Tuning an antibody against a DUF2794 domain-containing protein

The surface this antibody covers on its target, a DUF2794 domain-containing protein, takes in one face of a helix, the strands beside it and parts of the nearby loops. It mixes hydrophobic side chains with charged ones and stretches of accessible backbone.

The target sequence: MNMSPPSPFSAGQAPTQVAFDRREMAVILGLYGRMVAAGEWRDYGISMLSDMAVFSVFRRTAEHPLYRIEKRPRLRNRQGMYAVVGMDGQVLKRGQDLTSVLRVLERKLIRVVRPD

The starting antibody Fv: VH: QVQLVESGGGVVQPGRSLRLSCAASGFTFSSYAMHWVRQAPGKGLEWVAVIFSDGNFSYSVDSVKGRFTISRDNSKNTLFLQMNSLRAEDTAVYYCAKNKGPRVIFGAMDVWGQGTTVTVSS VL: QSVLTQPPSVSAAPGQKVTISCSGSSSNLRYFAASWYQQLPGTAPKLLIYDNNKRPSGIPDRFSGSKSGTSTTLGITGLQTGDEADYYCGTLDAFLVAIVFGGGTKLTVL

In silico complex, binder last:
Amino acid sequence: MNMSPPSPFSAGQAPTQVAFDRREMAVILGLYGRMVAAGEWRDYGISMLSDMAVFSVFRRTAEHPLYRIEKRPRLRNRQGMYAVVGMDGQVLKRGQDLTSVLRVLERKLIRVVRPD
Amino acid sequence: QVQLVESGGGVVQPGRSLRLSCAASGFTFSSYAMHWVRQAPGKGLEWVAVIFSDGNFSYSVDSVKGRFTISRDNSKNTLFLQMNSLRAEDTAVYYCAKNKGPRVIFGAMDVWGQGTTVTVSS
Amino acid sequence: QSVLTQPPSVSAAPGQKVTISCSGSSSNLRYFAASWYQQLPGTAPKLLIYDNNKRPSGIPDRFSGSKSGTSTTLGITGLQTGDEADYYCGTLDAFLVAIVFGGGTKLTVL
């Protein structure tokens, strides 16, 4: 049985960009909802680039991001493909498991989710 | 005046394809995420898909994943829905809708087109 | 079987008040903003309420919205015969990564 390597220029293939998959987005949106309900976050943006996907979090509309949640697949076998980055560009946490990396933001949320 | 006008609906057999278009005017199309929403005869609204303002990524409901592709041409202010492998349950009026805010892509939909009808029957 | 649950119909007399409920869950309405849409017979939906309780320009203040826990409510006062329509709640569901709607409520003005 012959195996052919994948062609980088196959006809009909769209350019590759990094995105959050459905499970990753569910984790991020779950955290985002809790932080918005706690009054910490107001808005978000999503960017997909050739080398990373970025979920940016804002305290107010039209300001710089408060945090960025990054996915960089090229770092999977090194320091880890997921990171939380602060306003100054400092990496607050990096790792292989998105839920574990996002705990750095959950620790900043001291408040209990609003009572119903 | 902000306006969305859908076209490309019709009657097709199961397994066939259709391409819907939505012409946008009266706003900066390239600044907003765009949605498709459908409504089967006598039924409620079902969200189908959203595409980012730059057109690079999208999310869709599971029932159409792998069959439908949302796309946009910002130079022509046009949103598209390519519908492949159509099934009877895809029969609906298809609306395009504008996301209200420019940044949150899963927001309220503040402007809707009049809809275009897709009927899938043998 | 809509993700969000609405009563199938409500009715009231002209000039009266009506409320339409919408129940969700912790994957949607608990954390994400509710919106409400009016669909007059034979027409496209129209946004009535966004961000739980805000009205777009041109929507009269007799339409109101609120959200508490996993539920949202549309209120309509001073009912008019022109308010006869189907009404849908909508929000983001984090688990599905999708916008979800209620099944719709038909308002009859008698």

Every structure here is computed rather than measured, and so is every gain, loss and tie. Antibody residues are marked HC for the heavy chain or LC for the light chain, and numbering runs sequentially along each chain. Each mutant is built on the best design so far, called the baseline, and compared with it.

The first mutant is HC F57W + LC Y31T. HC F57 rests against target A19 and M48, while LC Y31 lies along the target helix at G33, R34 and A37. Given these substitutions, the mutant is expected to fall short of the baseline in binding. No reliable bound structure emerges, and neither change can be blamed alone.

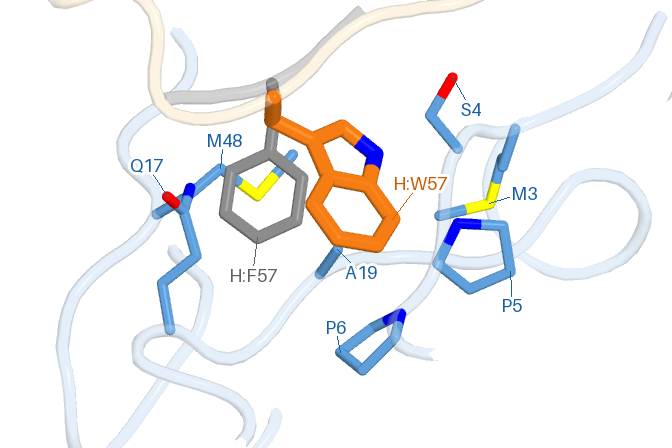
HC F57W, with the old side chain in gray, the new one in orange and target residues, including Q17, A19 and M48, in blue. Here and below, any dashes link polar atoms that lie close in one sampled model; only those that persist from model to model count as bonds in the text.

HC R103F replaces an arginine in CDR-H3 that lies across target D43, Y44, G45 and F58 and forms a salt bridge with D43. The model suggests that this leaves affinity about where it was, so the baseline stays. The antibody shifts, and the ring only grazes target Y44, G45 and I46. The salt bridge appears dispensable, at least with a large replacement.

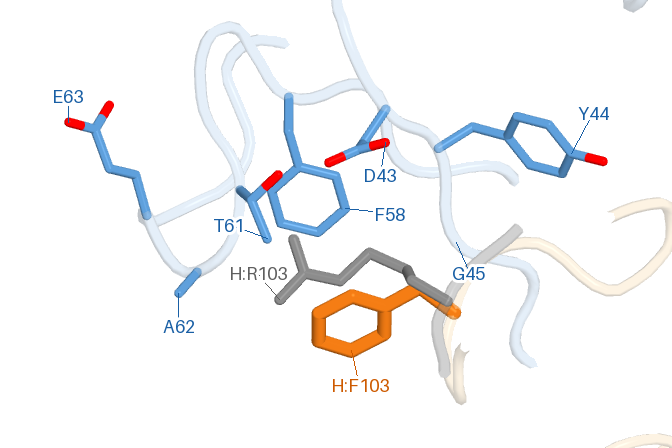
HC R103F near target D43, Y44, G45 and F58.

LC Y31N puts a small amide in place of the ring covering target G33, R34 and A37. This mutant is predicted to stick about as well as the baseline and is not kept. In a shifted complex, the asparagine retains only the contact with G33, which suggests that the tyrosine's longer reach is not essential.

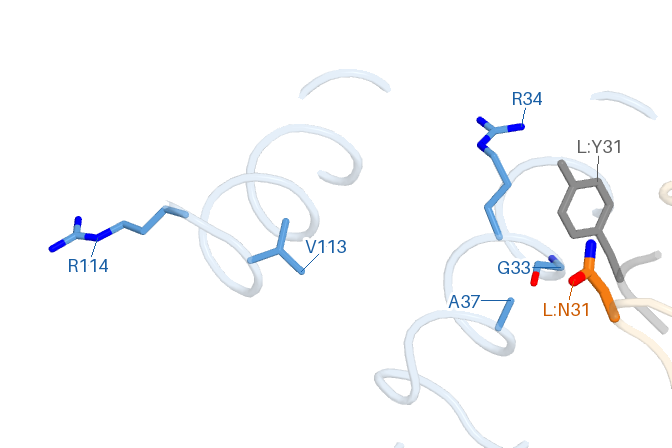
LC Y31N beside target G33, R34 and A37.

HC R103N shortens and neutralizes the arginine that pairs with target D43 and reaches F58. With this substitution, binding is expected to fall below the baseline's. The bound arrangement is uncertain, but since phenylalanine is also uncharged and is tolerated, lost size is a likelier cause than lost charge alone.

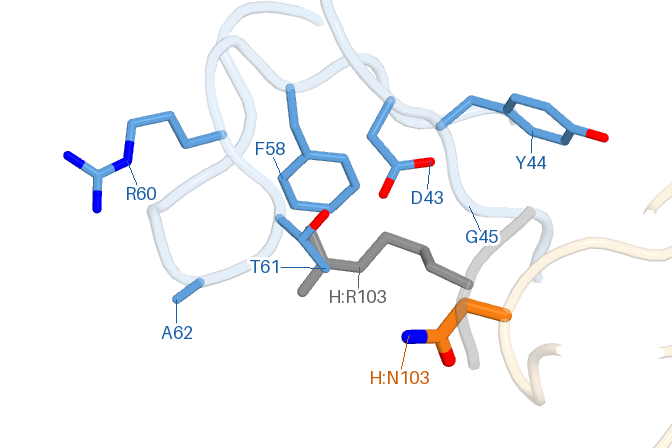
HC R103N with target D43, Y44, G45 and F58.

HC R103A cuts the same side chain, which spans target D43 to G45 and F58, down to a methyl group. The model suggests that affinity ends up lower. It offers no dependable contacts, though the result fits the idea that this position needs bulk.

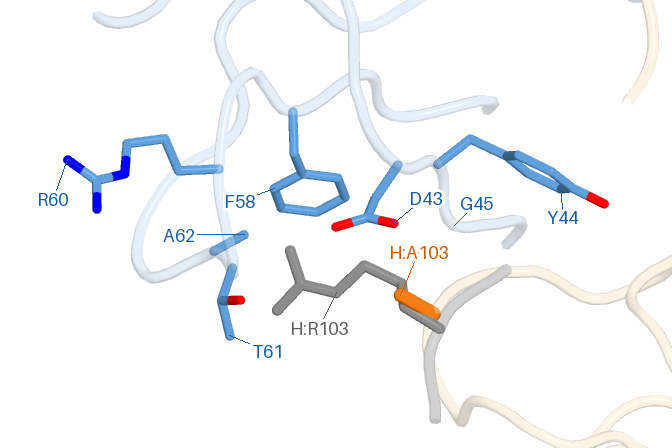
HC R103A with target D43, Y44, G45 and F58.

LC L29W enlarges a CDR-L1 leucine that has no consistent contact with the target. The antibody bearing it is predicted to bind worse than the baseline and cannot be placed with confidence. Contacts do not explain this, although tryptophan might disturb the loop's own packing.

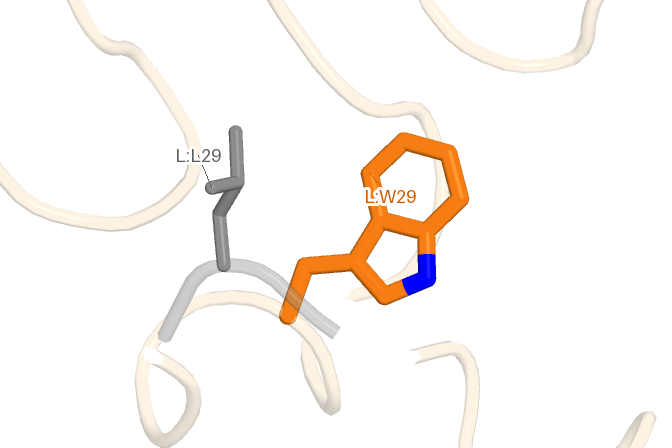
LC L29W, with no target residue near enough to show.

LC A94V adds bulk to a CDR-H3 neighbor loop, CDR-L3, where alanine touches target L29. Given this change, the mutant is expected to roughly equal the baseline in binding, and alanine stays. The valine also reaches target A26. As the antibody shifts, HC I105 meets target I46 while HC R103 leaves target Y44, so gains and losses may cancel.

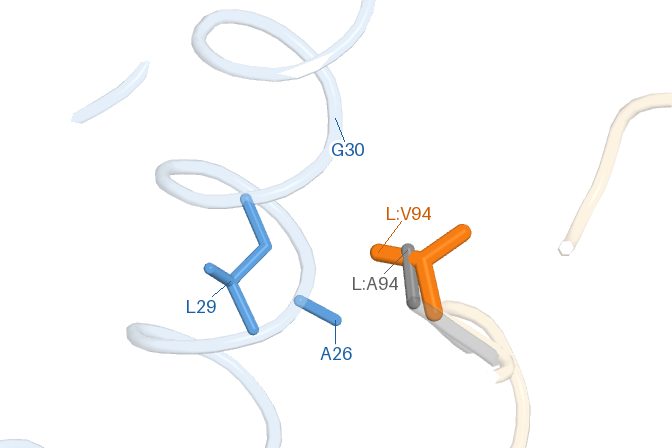
LC A94V beside target A26, L29 and G30.

HC V104S swaps a branched hydrophobic residue lying against target Y44 for a small polar one. The model suggests that affinity rises, and this mutant becomes the baseline. Serine still sits against Y44, but the complex adjusts: HC F52 leaves target M48, and HC R103 loses its close packing with target D43 while keeping the salt bridge. A smaller side chain may let the loop settle more comfortably along the strand, though no added contact accounts for the gain.

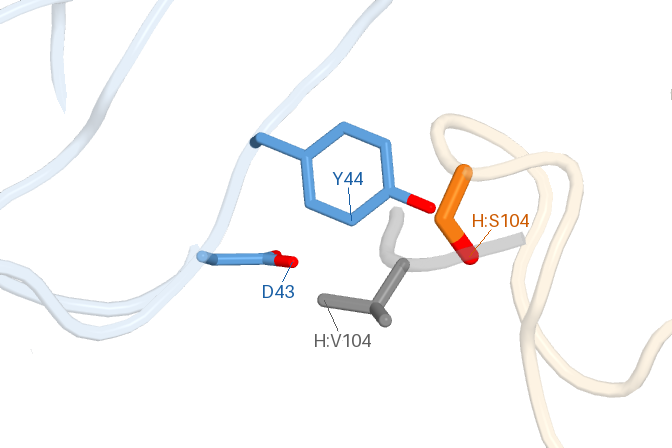
HC V104S next to target D43 and Y44.

HC R103F + LC F32V removes both the arginine touching target D43 and F58 and a ring resting on target L29 and G33. This antibody is predicted to stick far worse than the baseline, with no trustworthy bound structure. The earlier tie for HC R103F casts suspicion on LC F32V, but that tie comes from a different baseline, so the cause remains open.

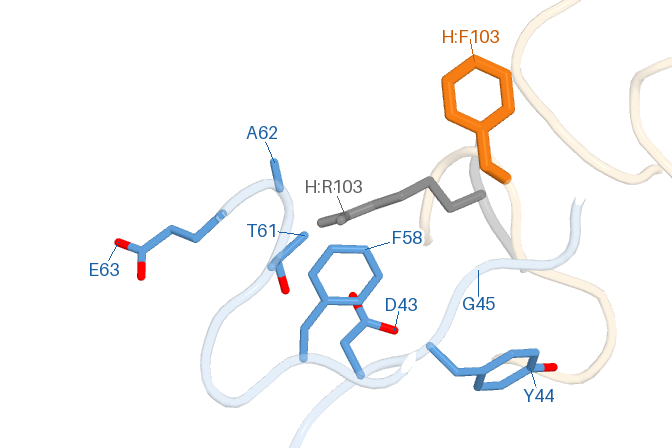
The HC R103F substitution of this pair, near target D43, Y44 and F58.

LC F32H + LC F95S changes that same ring over target L29 and G33, along with a CDR-L3 phenylalanine that has no stable target contact. Given the pair, the mutant is expected to surpass the baseline in binding by a wide margin, and both substitutions carry forward. The antibody repositions, with histidine just brushing target L29 and G33 and serine brushing target A26. Shedding awkward hydrophobic bulk may improve the fit against the helix, but neither substitution can take sole credit.

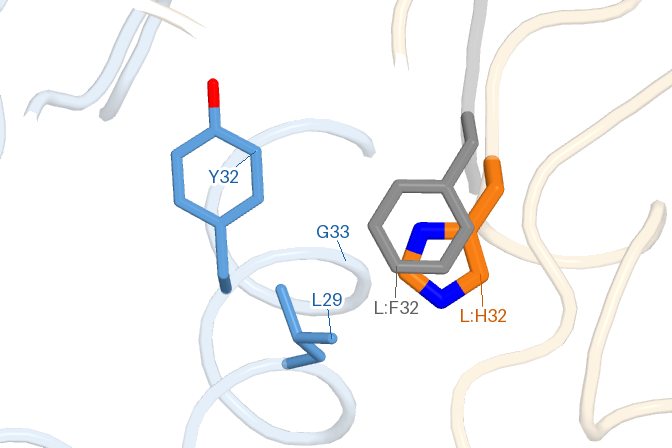
LC F32H beside target L29, Y32 and G33.

HC N56G removes a CDR-H2 side chain that leans on target Q17. The model puts affinity about where it was, and asparagine is retained. Glycine only skims Q17 in a shifted complex, so that side-chain contact probably contributes little on balance.

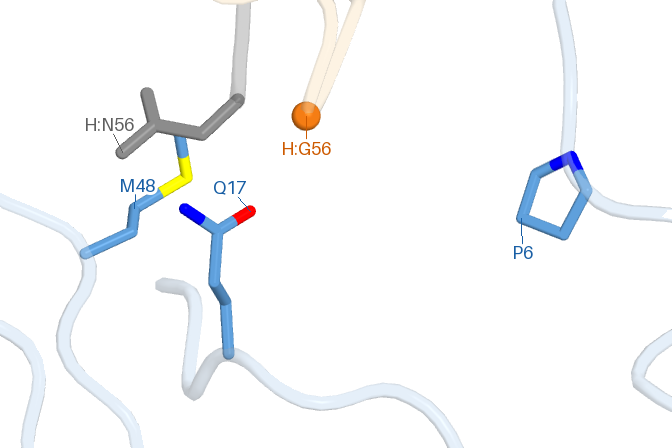
HC N56G near target P6, Q17 and M48.

HC I105L + LC L96E alters both CDR3 loops. HC I105 nestles against target Y44 and I46 and hydrogen bonds to Y44 through its backbone, while the backbone of LC L96 bonds to target R22. The mutant is predicted to bind worse than the baseline. Both backbone bonds survive, and the glutamate adds a salt bridge to R22. However, leucine loses the isoleucine's packing, HC S60 loses its hydrogen bond to target R22, and HC R103 loses its salt bridge to target D43. The new charge pair apparently fails to cover these losses.

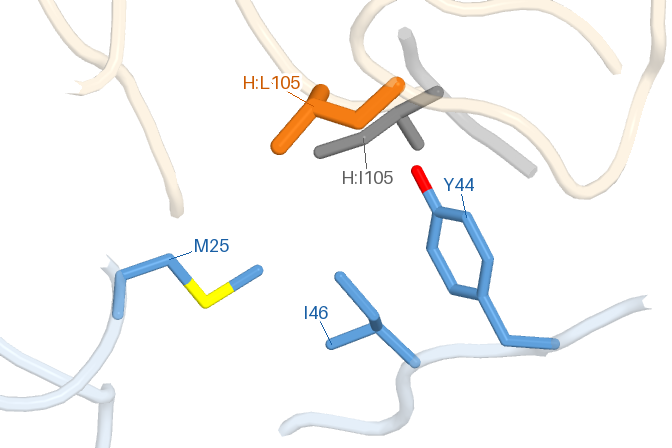
HC I105L among target M25, Y44 and I46.

LC V97W puts the largest side chain where valine tucks against target R22, M25 and A26. With it, binding is expected to fall far short of the baseline's. No credible complex forms in the model, plausibly because the indole cannot fit so close to the helix.

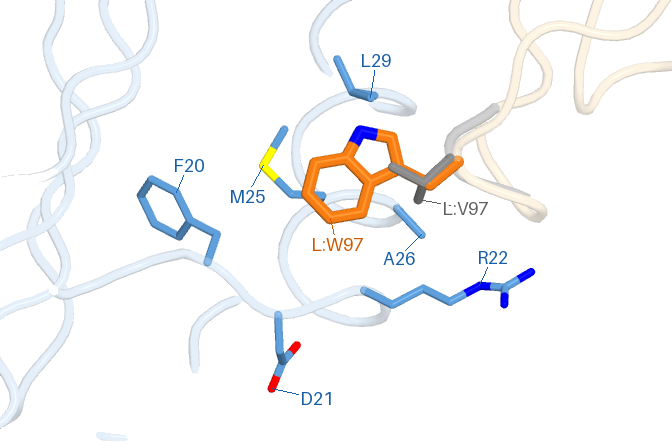
LC V97W facing target R22, M25 and A26.

LC L92V + LC V97W repeats that replacement and also shortens a leucine touching target L29. The model suggests that affinity is again far lower, and the binding geometry is unresolved. Trimming LC L92 offers no rescue, and its own effect is hidden because the tryptophan alone is enough for a large drop.

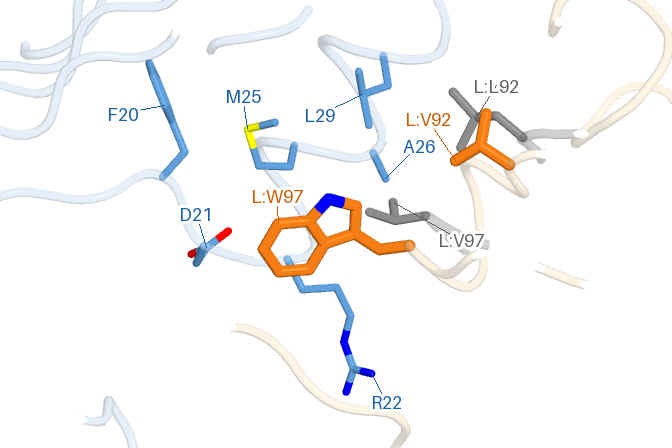
LC L92V + LC V97W with target R22, M25, A26 and L29.

HC F106T replaces a residue that contacts target L29 and hydrogen bonds through its backbone to target Y44. This antibody is predicted to stick about as well as the baseline, which stays unchanged. Threonine makes no lasting contact, and the interface rearranges. HC F52, HC F57 and HC P102 pick up target Y44, M25 and T61 respectively, while HC F57, HC S60 and HC I105 let go of target A19, R22 and I46. The tie may reflect compensation more than an unimportant position.

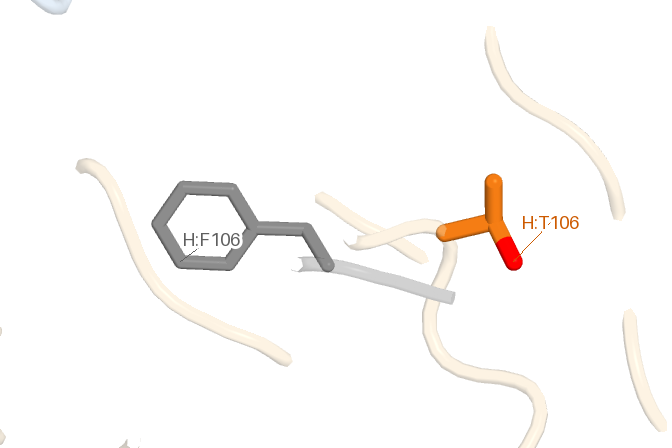
HC F106T, with the old antibody overlaid on the new pose and no target residue close enough to show.

HC F52L exchanges a CDR-H2 ring resting on target I46 for a smaller aliphatic side chain. Given this substitution, the mutant is expected to bind better than the baseline and takes its place. Leucine contacts target M48 instead, and its shape may suit this hydrophobic part of the strand better than a flat ring does.

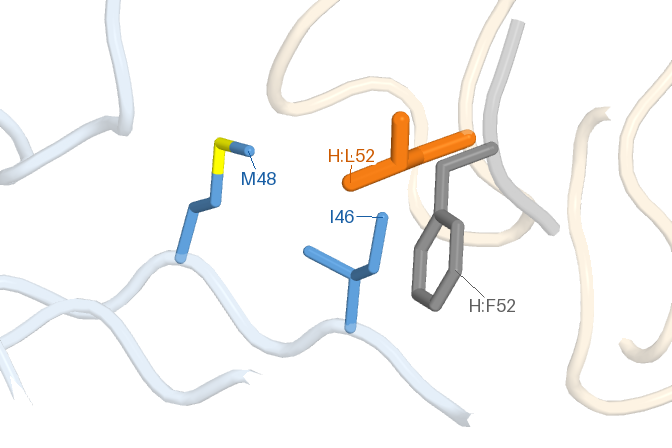
HC F52L beside target I46 and M48.

LC V97Q brings a longer, polar side chain to the valine's spot against target R22, M25 and A26. The model suggests that affinity falls sharply, and it finds no convincing bound arrangement. Together with the tryptophan result, this points to a site that needs something compact and nonpolar.

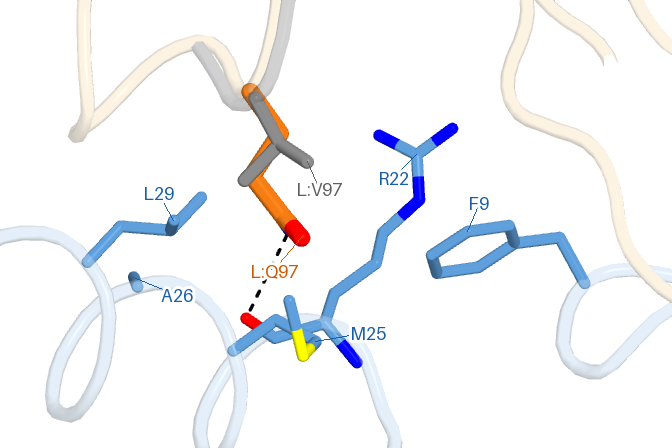
LC V97Q facing target R22, M25 and A26.

The best design overall carries HC F52L + HC V104S + LC F32H + LC F95S and is predicted to bind far better than the start, with a confidently modelled interface.

Its sequence: VH: QVQLVESGGGVVQPGRSLRLSCAASGFTFSSYAMHWVRQAPGKGLEWVAVILSDGNFSYSVDSVKGRFTISRDNSKNTLFLQMNSLRAEDTAVYYCAKNKGPRSIFGAMDVWGQGTTVTVSS VL: QSVLTQPPSVSAAPGQKVTISCSGSSSNLRYHAASWYQQLPGTAPKLLIYDNNKRPSGIPDRFSGSKSGTSTTLGITGLQTGDEADYYCGTLDASLVAIVFGGGTKLTVL

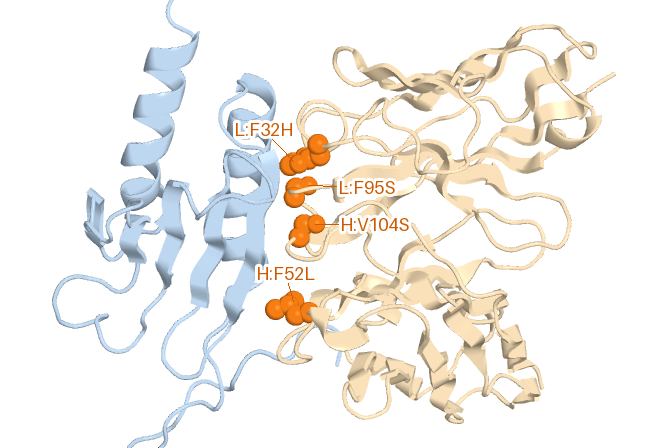
The whole final complex, with the target in pale blue, the antibody in pale orange and the side chains that differ from the start as orange spheres.

Along the target helix, the predictions favor a close fit without excess bulk. The clearest preference is for a compact hydrophobic residue, LC V97, against target R22, M25 and A26. Nearby, LC L92, LC A94 and HC F106 cover target L29, while HC D62 and the backbones of HC S60 and LC L96 hold target R22. LC H32 and LC S95, taken together, are preferred to phenylalanines.

Along the strands, the predictions favor backbone hydrogen bonds from HC S104, HC I105 and HC F106 to target Y44, with small, polar serine preferred to valine at HC 104. They also favor a large residue at HC 103 near target D43, and hydrophobic contacts from HC I105 to target I46 and from HC L52 and HC F57 to target M48. They argue against shrinking HC R103 to a small residue, putting tryptophan at LC 29, placing a bulky or long polar side chain at LC 97, or trading established contacts for a new salt bridge.